Tuning an antibody Fv against a DUF951 protein

The target is a DUF951 domain-containing protein from Actinomycetota, possibly one domain of a longer chain. Its binding site spans several strands and the adjoining cysteine-bearing loops.

Target sequence: MIRIVPIKVGDQVKLKKPHPCGANDWRVIKLGMDIGLQCQKCGRQVRLLRRDFDRRFRGHLDGLDRNGDSLDGNLEGEV

Starting Fv: VH: EVQLVESGAEVKKPGASVKVSCKASGYTFTSNNLTWVRQAPGQGLEWMGWIFPKNDNTNYAQRLQGRVTMTTDTSTSTAYMELRSLRSDDTAVYYCAREPIITNDDDDDSHDPWGQGTLVTVSS VL: DIQMTQSPSSLSASVGDRVTITCRASQSIENELNWYQQKPGKAPKLLISAAYYLQSGVPSRFSGSGSGTDFTLTISSLQPDDFATYYCQQEFSLYLTFGQGTKLEIK

Predicted structure:
């Protein structure tokens, strides 16, 4: 089952694997044909194809402040 | 327009320290990494370290650990690189540069921003 | 540190030639590879980021390719303005590294 990940520029997200610097705190800096991400610990910017991003996505990090429609409701309970 | 402007050339004796400044303009200083790179006469580029001004996180080349300190002053959008215990083989042009960024069509200019370079000469 | 090895160290070529410069990383760096051009007395200029993203203002005769460990910078039709030294640089690691450089001389 493929789920569309609701993201926007400025969101902070977690991915399946941490960045080589050890952190797993990414800010979305670009949307489009690929997704631009910046590691919030080391400042490094990386590009992922949208399909690769959707596969690696593991949640939002600012969940208490995020107000999106949730298909399963669990998103508001996670931090 | 994105610009990085470095401080002027310096002549130092062995054992002294040097502090090179890099004034940034034309972009959000805290949002992007700034790196320092040096080039000895006739040699290639040597990465020295980077600083992330948002949180002051730094990482330095292993050869320079203990001798280099990179800082920022966000109120003036200025980065600093201090190299201590200078030796003659520290003679080089010192560059600051914004690490490559991801843009789409921000109507940003064409140019990656490097400073003009600061010659530091270490001689007795 | 991730070692970056460029090939060749220098080359001479004529205007109009297709020029290929390679860069090999000692371990996978995915697509985290930049190409820089440096002319004598000037700061380096970023040509290509993330292995193949041509920077604004860079002539379309420049292109980059590769992923993992093997990367290529290509100039499809060499122009006199392309006389320079070229460096690859990885951003995958905490410790950035440059290749040793490729000096391109125009015959």
């Amino acid at each position: 089952m493929i789920r569309i990940v609701p993201i926007k520029v400025g969101d902070q997200v977690k991915l399946k694997k941490p960045h080589p610097c050890g952190a797993n705190d990414w800010r979305v800096i670009k949307l489009g044909m690929d997704i631009g991400l910046q590691c919030q610990k080391c400042g490094r910017q990386v590009r992922l194809l949208r399909r690769d991003f959707d596969r690696r996505f593991r949640g939002h990090l600012d969940g208490l402040d995020r107000n999106g429609d949730s298909l399963d409701g669990n998103l508001e309970g996670e931090v | 327009e994105v610009q990085l402007v470095e401080s002027g050339a310096e002549v130092k004796k062995p054992g002294a320290s040097v502090k090179v400044s890099c004034k940034a303009s034309g972009y959000t200083f805290t949002s992007n990494n700034l790196t320092w790179v040096r080039q000895a006469p006739g040699q290639g580029l040597e990465w020295m370290g980077w600083i992330f001004p948002k949180n002051d996180n730094t990482n330095y080349a292993q050869r320079l650990q203990g001798r280099v300190t990179m800082t920022t002053d966000t109120s003036t959008s200025t980065a600093y690189m201090e190299l201590r215990s200078l030796r003659s083989d520290d003679t080089a042009v010192y560059y600051c540069a914004r690490e490559p960024i991801i843009t789409n069509d921000d109507d940003d200019d064409s140019h990656d921003p490097w400073g003009q370079g600061t010659l530091v000469t270490v001689s007795s | 540190d991730i070692q970056m090895t460029q090939s060749p160290s220098s080359l001479s070529a004529s205007v109009g030639d297709r020029v290929t410069i390679t860069c090999r990383a000692s371990q996978s760096i995915e697509n985290e590879l930049n190409w820089y051009q440096q002319k004598p007395g000037k700061a380096p200029k970023l040509l290509i980021s993330a292995a193949y993203y041509l920077q604004s203002g860079v002539p379309s005769r420049f292109s980059g390719s590769g992923s993992g460990t093997d990367f290529t910078l290509t100039i499809s039709s060499l122009q006199p303005d392309d006389f320079a030294t070229y460096y690859c640089q990885q951003e995958f690691s905490l410790y950035l590294t440059f290749g040793q450089g490729t000096k391109l001389e125009i015959k």

The structures and binding effects reported here come from prediction, not measurement. Numbering is sequential along each chain. Binder residues are marked VH or VL; all others belong to the target. Each mutant is built on and compared with the incumbent, the best design so far.

1. If we change VH serine 31 to aspartate, does predicted binding go down? Result: No, it goes up, and this mutant becomes the incumbent. The backbone hydrogen bond to Gln38 persists, while VH Lys54 loses its hydrogen bond to Gln40 and VL Glu91 its salt bridge to Arg44. These contacts do not explain the gain.

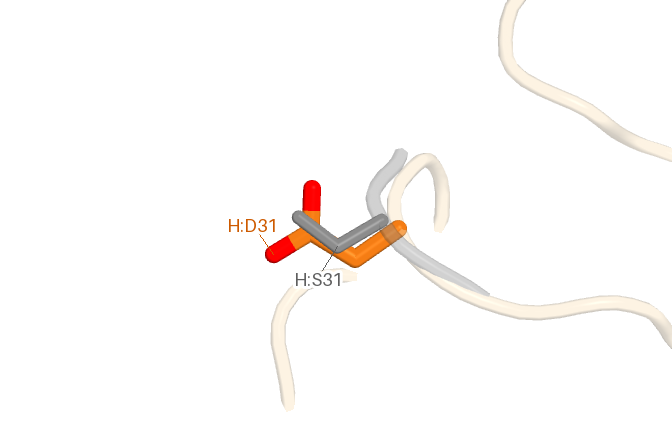
VH serine 31 to aspartate, with the old side chain gray and the new orange; target residues, blue in the close-ups, are too distant to appear here. Dashes in these pictures mark polar contacts in a single prediction; the discussion ignores those that don't recur across predictions.

2. What does VL alanine 50 to glutamate do to the modelled strength of the complex? Result: Weakens it greatly. A marginal contact with Arg47 becomes a salt bridge, but VH Ile102 loses Ile29 and VL Glu32 loses Val46. The longer, charged side chain may disturb packing worth more than the new charge pair.

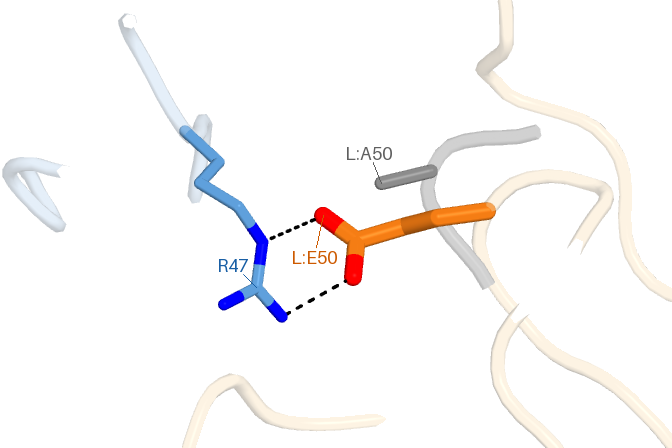
VL alanine 50 to glutamate, with Arg47.

3. Is affinity predicted to rise or fall with VH aspartate 31 to serine, VH lysine 54 to arginine and VL tyrosine 53 to glutamine? Result: It falls sharply. VH Arg54 hydrogen-bonds to Gln40 but keeps a positive charge near Arg27, and VL Gln53 adds a hydrogen bond to Arg47. Undoing the earlier substitution probably contributes, as may losing the aromatic ring against Arg47.

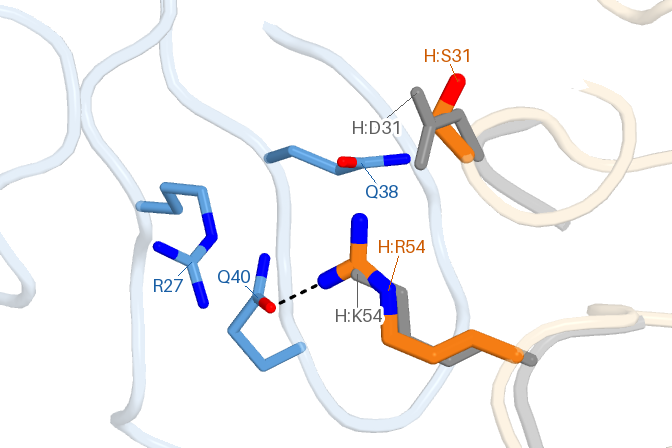
VH lysine 54 to arginine and aspartate 31 to serine, with Arg27, Gln38 and Gln40.

4. Would you expect VH isoleucine 101 to glutamine to loosen the binder's hold? Result: Yes, the modelled hold loosens. Packing against Gln45 dwindles, and VH Asn32 loses its hydrogen bond to that residue. In this setting, glutamine seems to surrender a nonpolar contact without finding a polar partner.

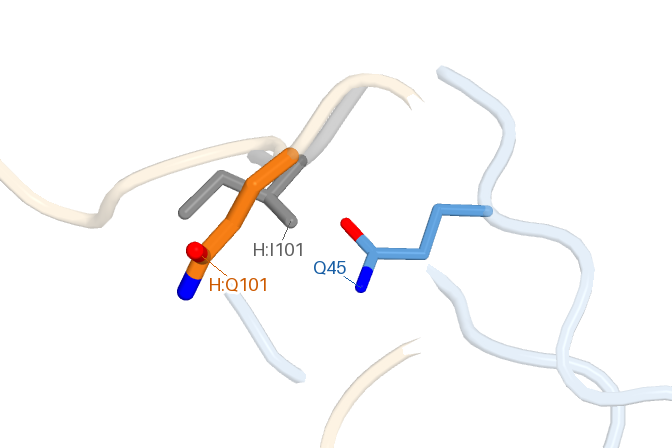
VH isoleucine 101 to glutamine, with Gln45.

5. Does predicted binding go down with VH aspartate 31 to proline, VH isoleucine 102 to phenylalanine, VH asparagine 104 to threonine and VL tyrosine 52 to phenylalanine? Result: Yes, it drops steeply. VH Phe102 loses packing on Ile29, Lys30 and Gln45, and VH Thr104 gives up a hydrogen bond to the Ile29 backbone. VL Phe52 lacks the hydroxyl that bonded to Asp34. Any of these losses could contribute.

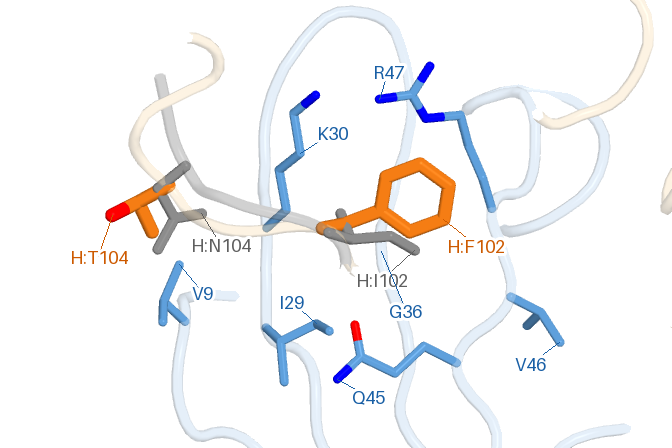
VH isoleucine 102 to phenylalanine and asparagine 104 to threonine, with Ile29, Lys30 and Gln45 to Arg47.

6. What do VH phenylalanine 52 to glutamine, VH asparagine 55 to tryptophan and VH glutamate 99 to leucine do to the modelled complex? Result: They weaken it greatly, leaving its arrangement uncertain. The original side chains supply packing over Lys41 to Gly43, a hydrogen bond to the Lys41 backbone and a salt bridge to Arg44, respectively. Removing them together plausibly unseats this loop.

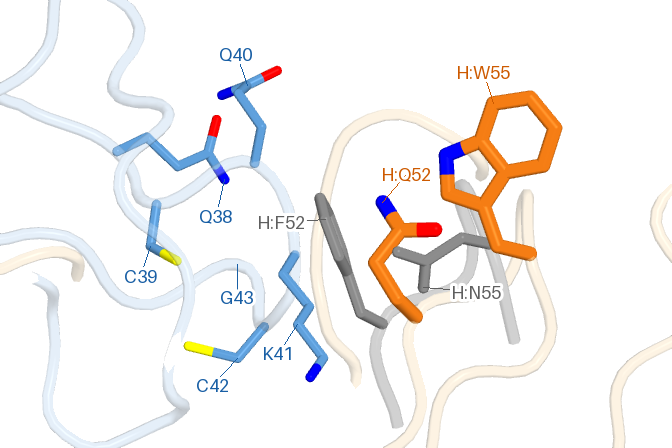
VH asparagine 55 to tryptophan and phenylalanine 52 to glutamine, overlaid on the incumbent's pose, with Gln38 to Gly43.

7. Does predicted affinity rise or fall with VH aspartate 31 to arginine, VL phenylalanine 92 to tyrosine, VL serine 93 to glycine and VL leucine 94 to arginine? Result: It falls sharply. Backbone bonds to Gln38 and Arg44 survive, and VL Tyr92 rests against Pro20, but VL Arg94 abandons Cys21. Added positive charge may also suit this basic site poorly.

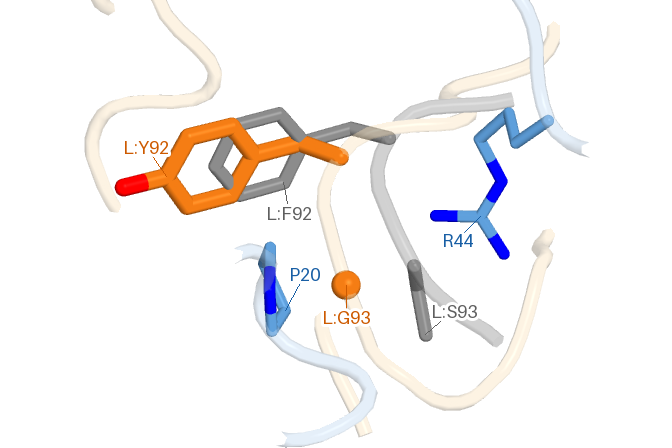
VL phenylalanine 92 to tyrosine and serine 93 to glycine, with Pro20 and Arg44.

8. Would you expect VL leucine 96 to isoleucine to loosen the hold? Result: No, the predicted hold is about the same, and the incumbent stays. Both isomers only graze Arg44, so little seems to depend on their branching.

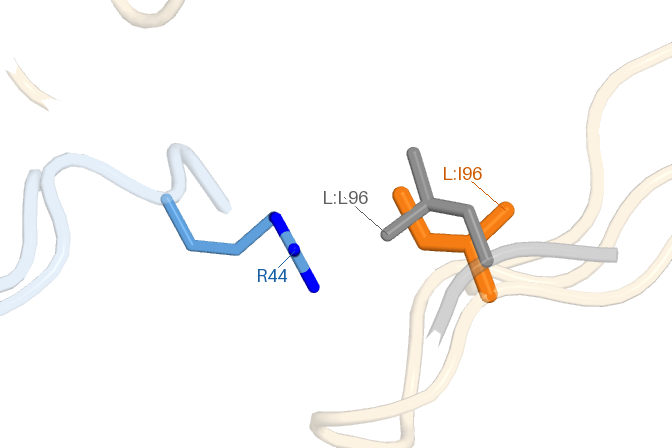
VL leucine 96 to isoleucine, with Arg44.

9. If we introduce VH phenylalanine 52 to proline, VH proline 100 to glycine, VH isoleucine 102 to methionine and VL leucine 94 to alanine, does predicted binding go down? Result: Yes, steeply, and the Fv cannot be placed reliably. The replaced residues include those covering Lys41 to Gly43, the strands around Val46, and Cys21. Glycine may also make the CDR-H3 loop too flexible.

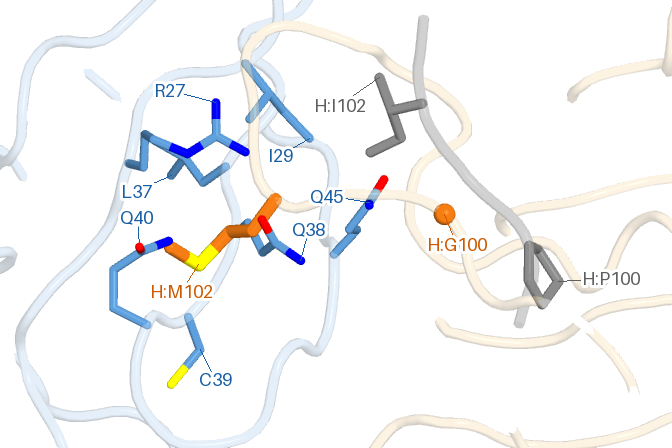
VH isoleucine 102 to methionine and proline 100 to glycine, overlaid on the incumbent's pose, with Ile29, Leu37, Gln38 and Gln45.

10. What do VH asparagine 33 to tyrosine, VH tryptophan 50 to glutamate and VL tyrosine 53 to tryptophan do to computed binding strength? Result: They weaken it greatly, with no dependable binding geometry. In the incumbent, VH Asn33 bonds to the Cys42 backbone, VH Trp50 covers Cys42 and VL Tyr53 lies against Arg47. Changing both size and charge around Cys42 may spoil the fit.

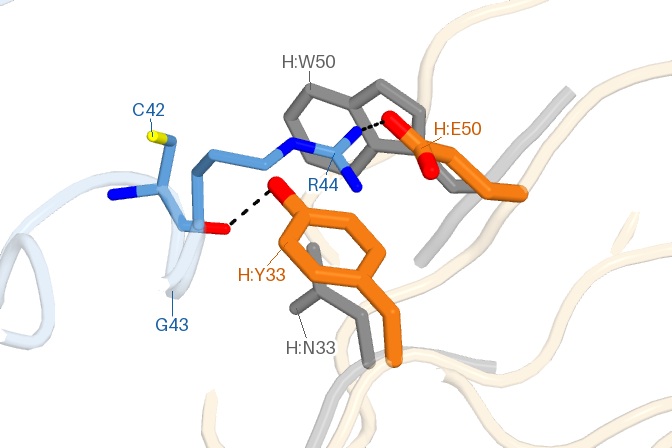
VH asparagine 33 to tyrosine and tryptophan 50 to glutamate, with Cys42, Gly43 and Arg44.

11. Is VH asparagine 57 to glycine predicted to gain or lose affinity? Result: It loses a great deal. The hydrogen bond to the Lys41 backbone disappears with the side chain. This lone substitution suggests that the amide helps secure the target's loop, although glycine's flexibility could matter too.

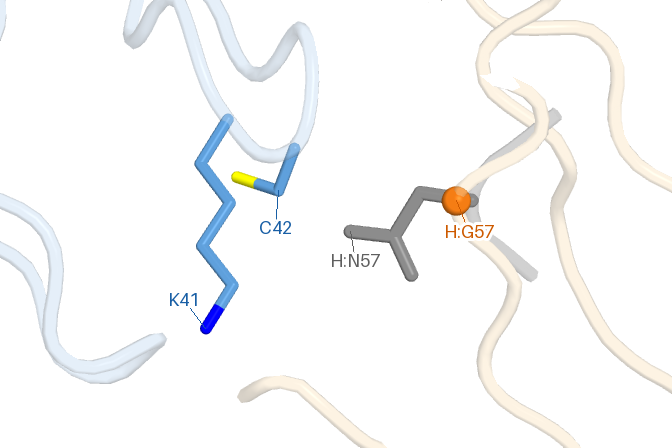
VH asparagine 57 to glycine, with Lys41 and Cys42.

12. Would you expect VH asparagine 33 to glutamine, VL glutamate 91 to valine and VL leucine 94 to valine to loosen the hold? Result: No, they tighten it in the prediction, giving a new incumbent. The longer VH Gln33 keeps the Cys42 backbone bond and also hydrogen-bonds to Arg44. VL Val91 retains the backbone bond to Arg44, and VL Val94 still meets Cys21. The gain comes despite VH Glu99 losing its Arg44 salt bridge, and the credit belongs to the combination.

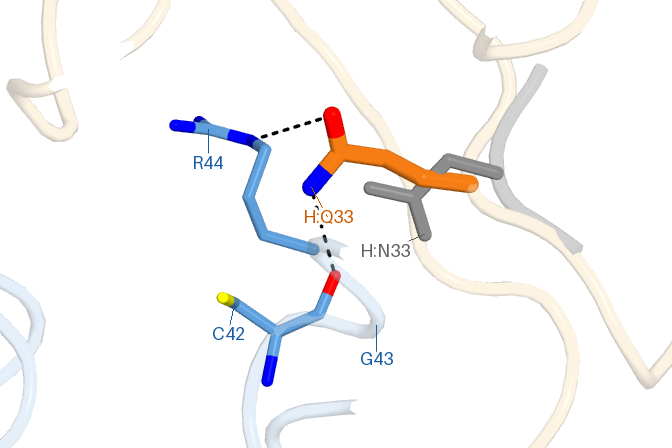
VH asparagine 33 to glutamine, with Cys42, Gly43 and Arg44.

13. Does predicted binding go down with VH asparagine 104 to aspartate, VL glutamate 30 to tyrosine and VL tyrosine 53 to alanine? Result: No, it holds roughly steady, and the incumbent stays. VH Asp104 remains against Lys30, while the VL Glu30 salt bridge to Arg56 vanishes. VL Tyr52 takes over the Asp34 hydrogen bond and Arg47 packing from VL Tyr53, which may cushion the loss.

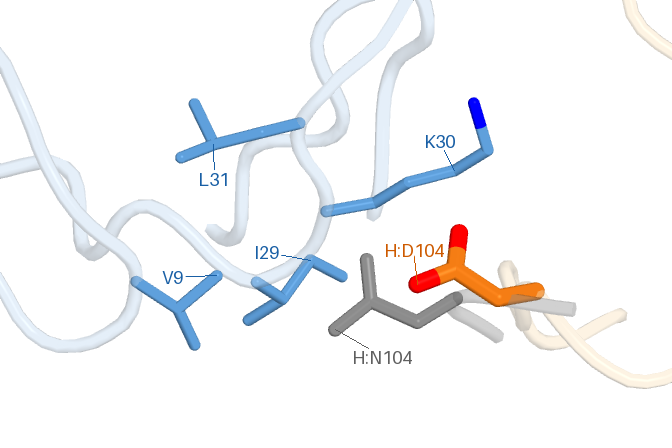
VH asparagine 104 to aspartate, with Val9 and Ile29 to Leu31.

14. What do VH asparagine 32 to threonine, VH threonine 58 to lysine, VH isoleucine 101 to glutamine and VL asparagine 31 to tyrosine do to the modelled complex? Result: They strengthen it, and all are carried forward. VH Gln101 now hydrogen-bonds to Gln45, unlike in mutant 4, so its value may depend on its neighbours. VH Thr32 only brushes the target, and VH Lys58 and VL Tyr31 make no lasting contact. Their individual effects cannot be separated.

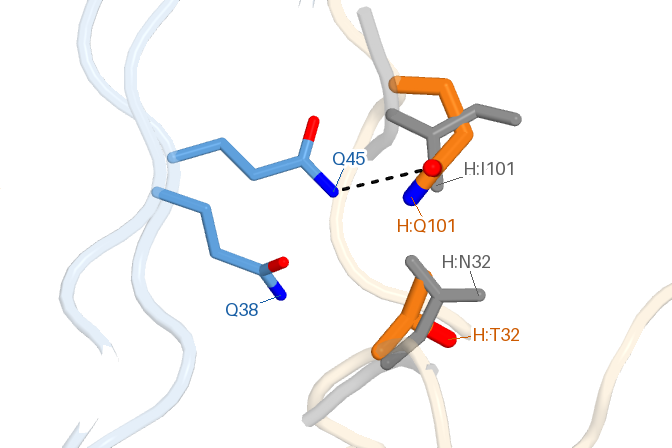
VH asparagine 32 to threonine and isoleucine 101 to glutamine, with Gln38 and Gln45.

15. Is affinity predicted to rise or fall with VH phenylalanine 52 to tyrosine, VH glutamate 99 to glycine and VL tyrosine 52 to serine? Result: It falls sharply, and the binding position becomes uncertain. Glycine removes a side chain that lies along Arg44 and bonds to the Gln45 backbone. Serine is probably too short to reach Asp34 and Leu49, and the hydroxyl added to VH Phe52 may crowd the Cys42 loop.

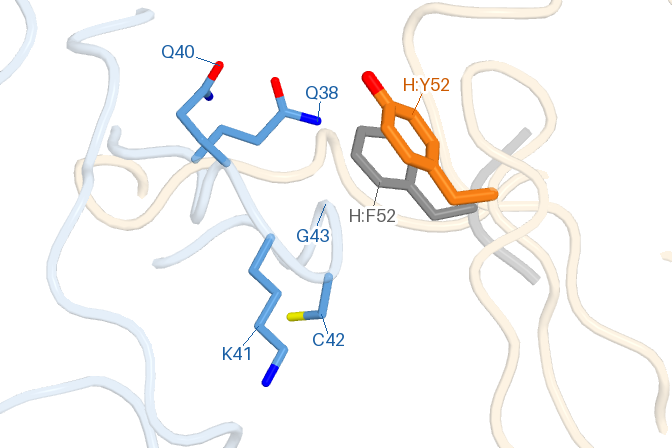
VH phenylalanine 52 to tyrosine, overlaid on the incumbent's pose, with Gln38 and Gln40 to Gly43.

16. Would you expect VH isoleucine 102 to leucine, VL valine 91 to glutamine, VL serine 93 to threonine and VL valine 94 to phenylalanine to loosen the hold? Result: Yes, the modelled hold loosens greatly. The VL backbone bonds to Arg44 persist, but VH Leu102 loses Ile29, Lys30 and Gly36. Phenylalanine also lost Ile29 and Lys30, suggesting that isoleucine's branched shape matters, though neither substitution is tested alone.

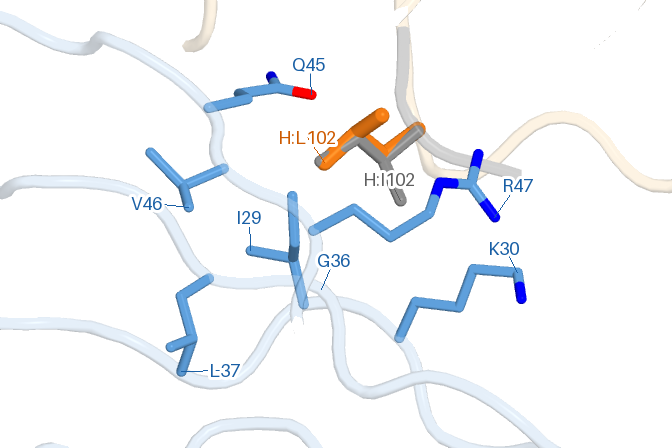
VH isoleucine 102 to leucine, with Ile29, Lys30, Gly36 and Gln45 to Arg47.

17. Does predicted binding go down with VH threonine 32 to leucine, VH asparagine 104 to tyrosine, VL phenylalanine 92 to tryptophan and VL valine 94 to tryptophan? Result: Yes, it drops. The tryptophans maintain contact with Pro20 and Cys21. VH Leu32 settles against Gln45, which loses its hydrogen bond from VH Gln101, and VH Tyr104 trades a Leu31 backbone bond for contact with Val9. The added bulk apparently fails to repay those bonds.

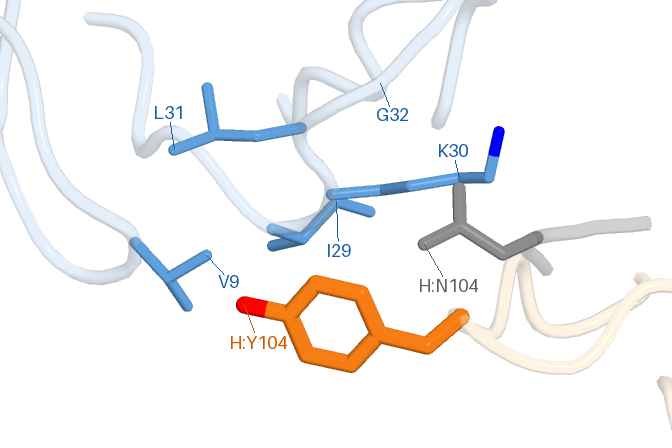
VH asparagine 104 to tyrosine, with Val9 and Ile29 to Gly32.

The best design is mutant 14, which includes the substitutions of mutants 1 and 12. It is predicted to bind far better than the starting Fv, with a confidently modelled interface.

Final Fv: VH: EVQLVESGAEVKKPGASVKVSCKASGYTFTDTQLTWVRQAPGQGLEWMGWIFPKNDNKNYAQRLQGRVTMTTDTSTSTAYMELRSLRSDDTAVYYCAREPQITNDDDDDSHDPWGQGTLVTVSS VL: DIQMTQSPSSLSASVGDRVTITCRASQSIEYELNWYQQKPGKAPKLLISAAYYLQSGVPSRFSGSGSGTDFTLTISSLQPDDFATYYCQQVFSVYLTFGQGTKLEIK

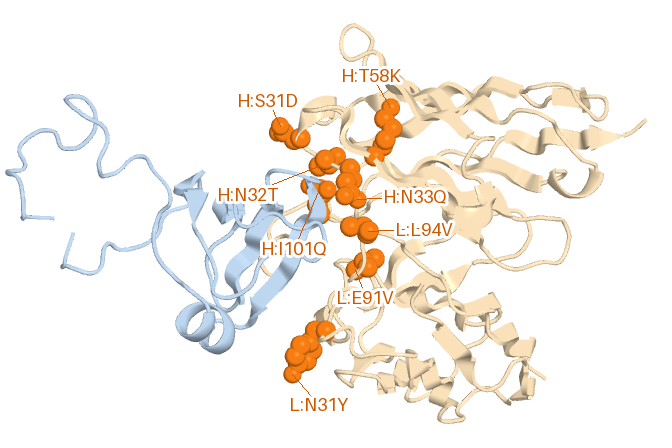
The final complex, with the target pale blue, the binder pale orange and side chains that differ from the start as orange spheres.

Against this target, the predictions favor enclosing the Lys41 to Gly43 loop with aromatic rings at VH 50 and 52 and hydrogen-bonding amides at VH 33, 55 and 57. They favor isoleucine at VH 102, spanning the strands from Ile29 to Arg47, and glutamate at VH 99 along Arg44 and Gln45. Aspartate is preferred to serine at VH 31, whereas glutamine at VH 101 appears useful only where it can bond to Gln45.

On the light chain, the predictions favor backbone bonds from VL 91 and 93 to Arg44, nonpolar side chains at VL 92 and 94 against Pro20 and Cys21, and a tyrosine at VL 52 or 53 within reach of Asp34. They disfavor glutamate in place of the small VL Ala50 and glycine at VH 57. Less certainly, since the evidence comes from combined substitutions, they argue against replacing VH Phe52 or Ile102, or trading hydrogen bonds for bulk.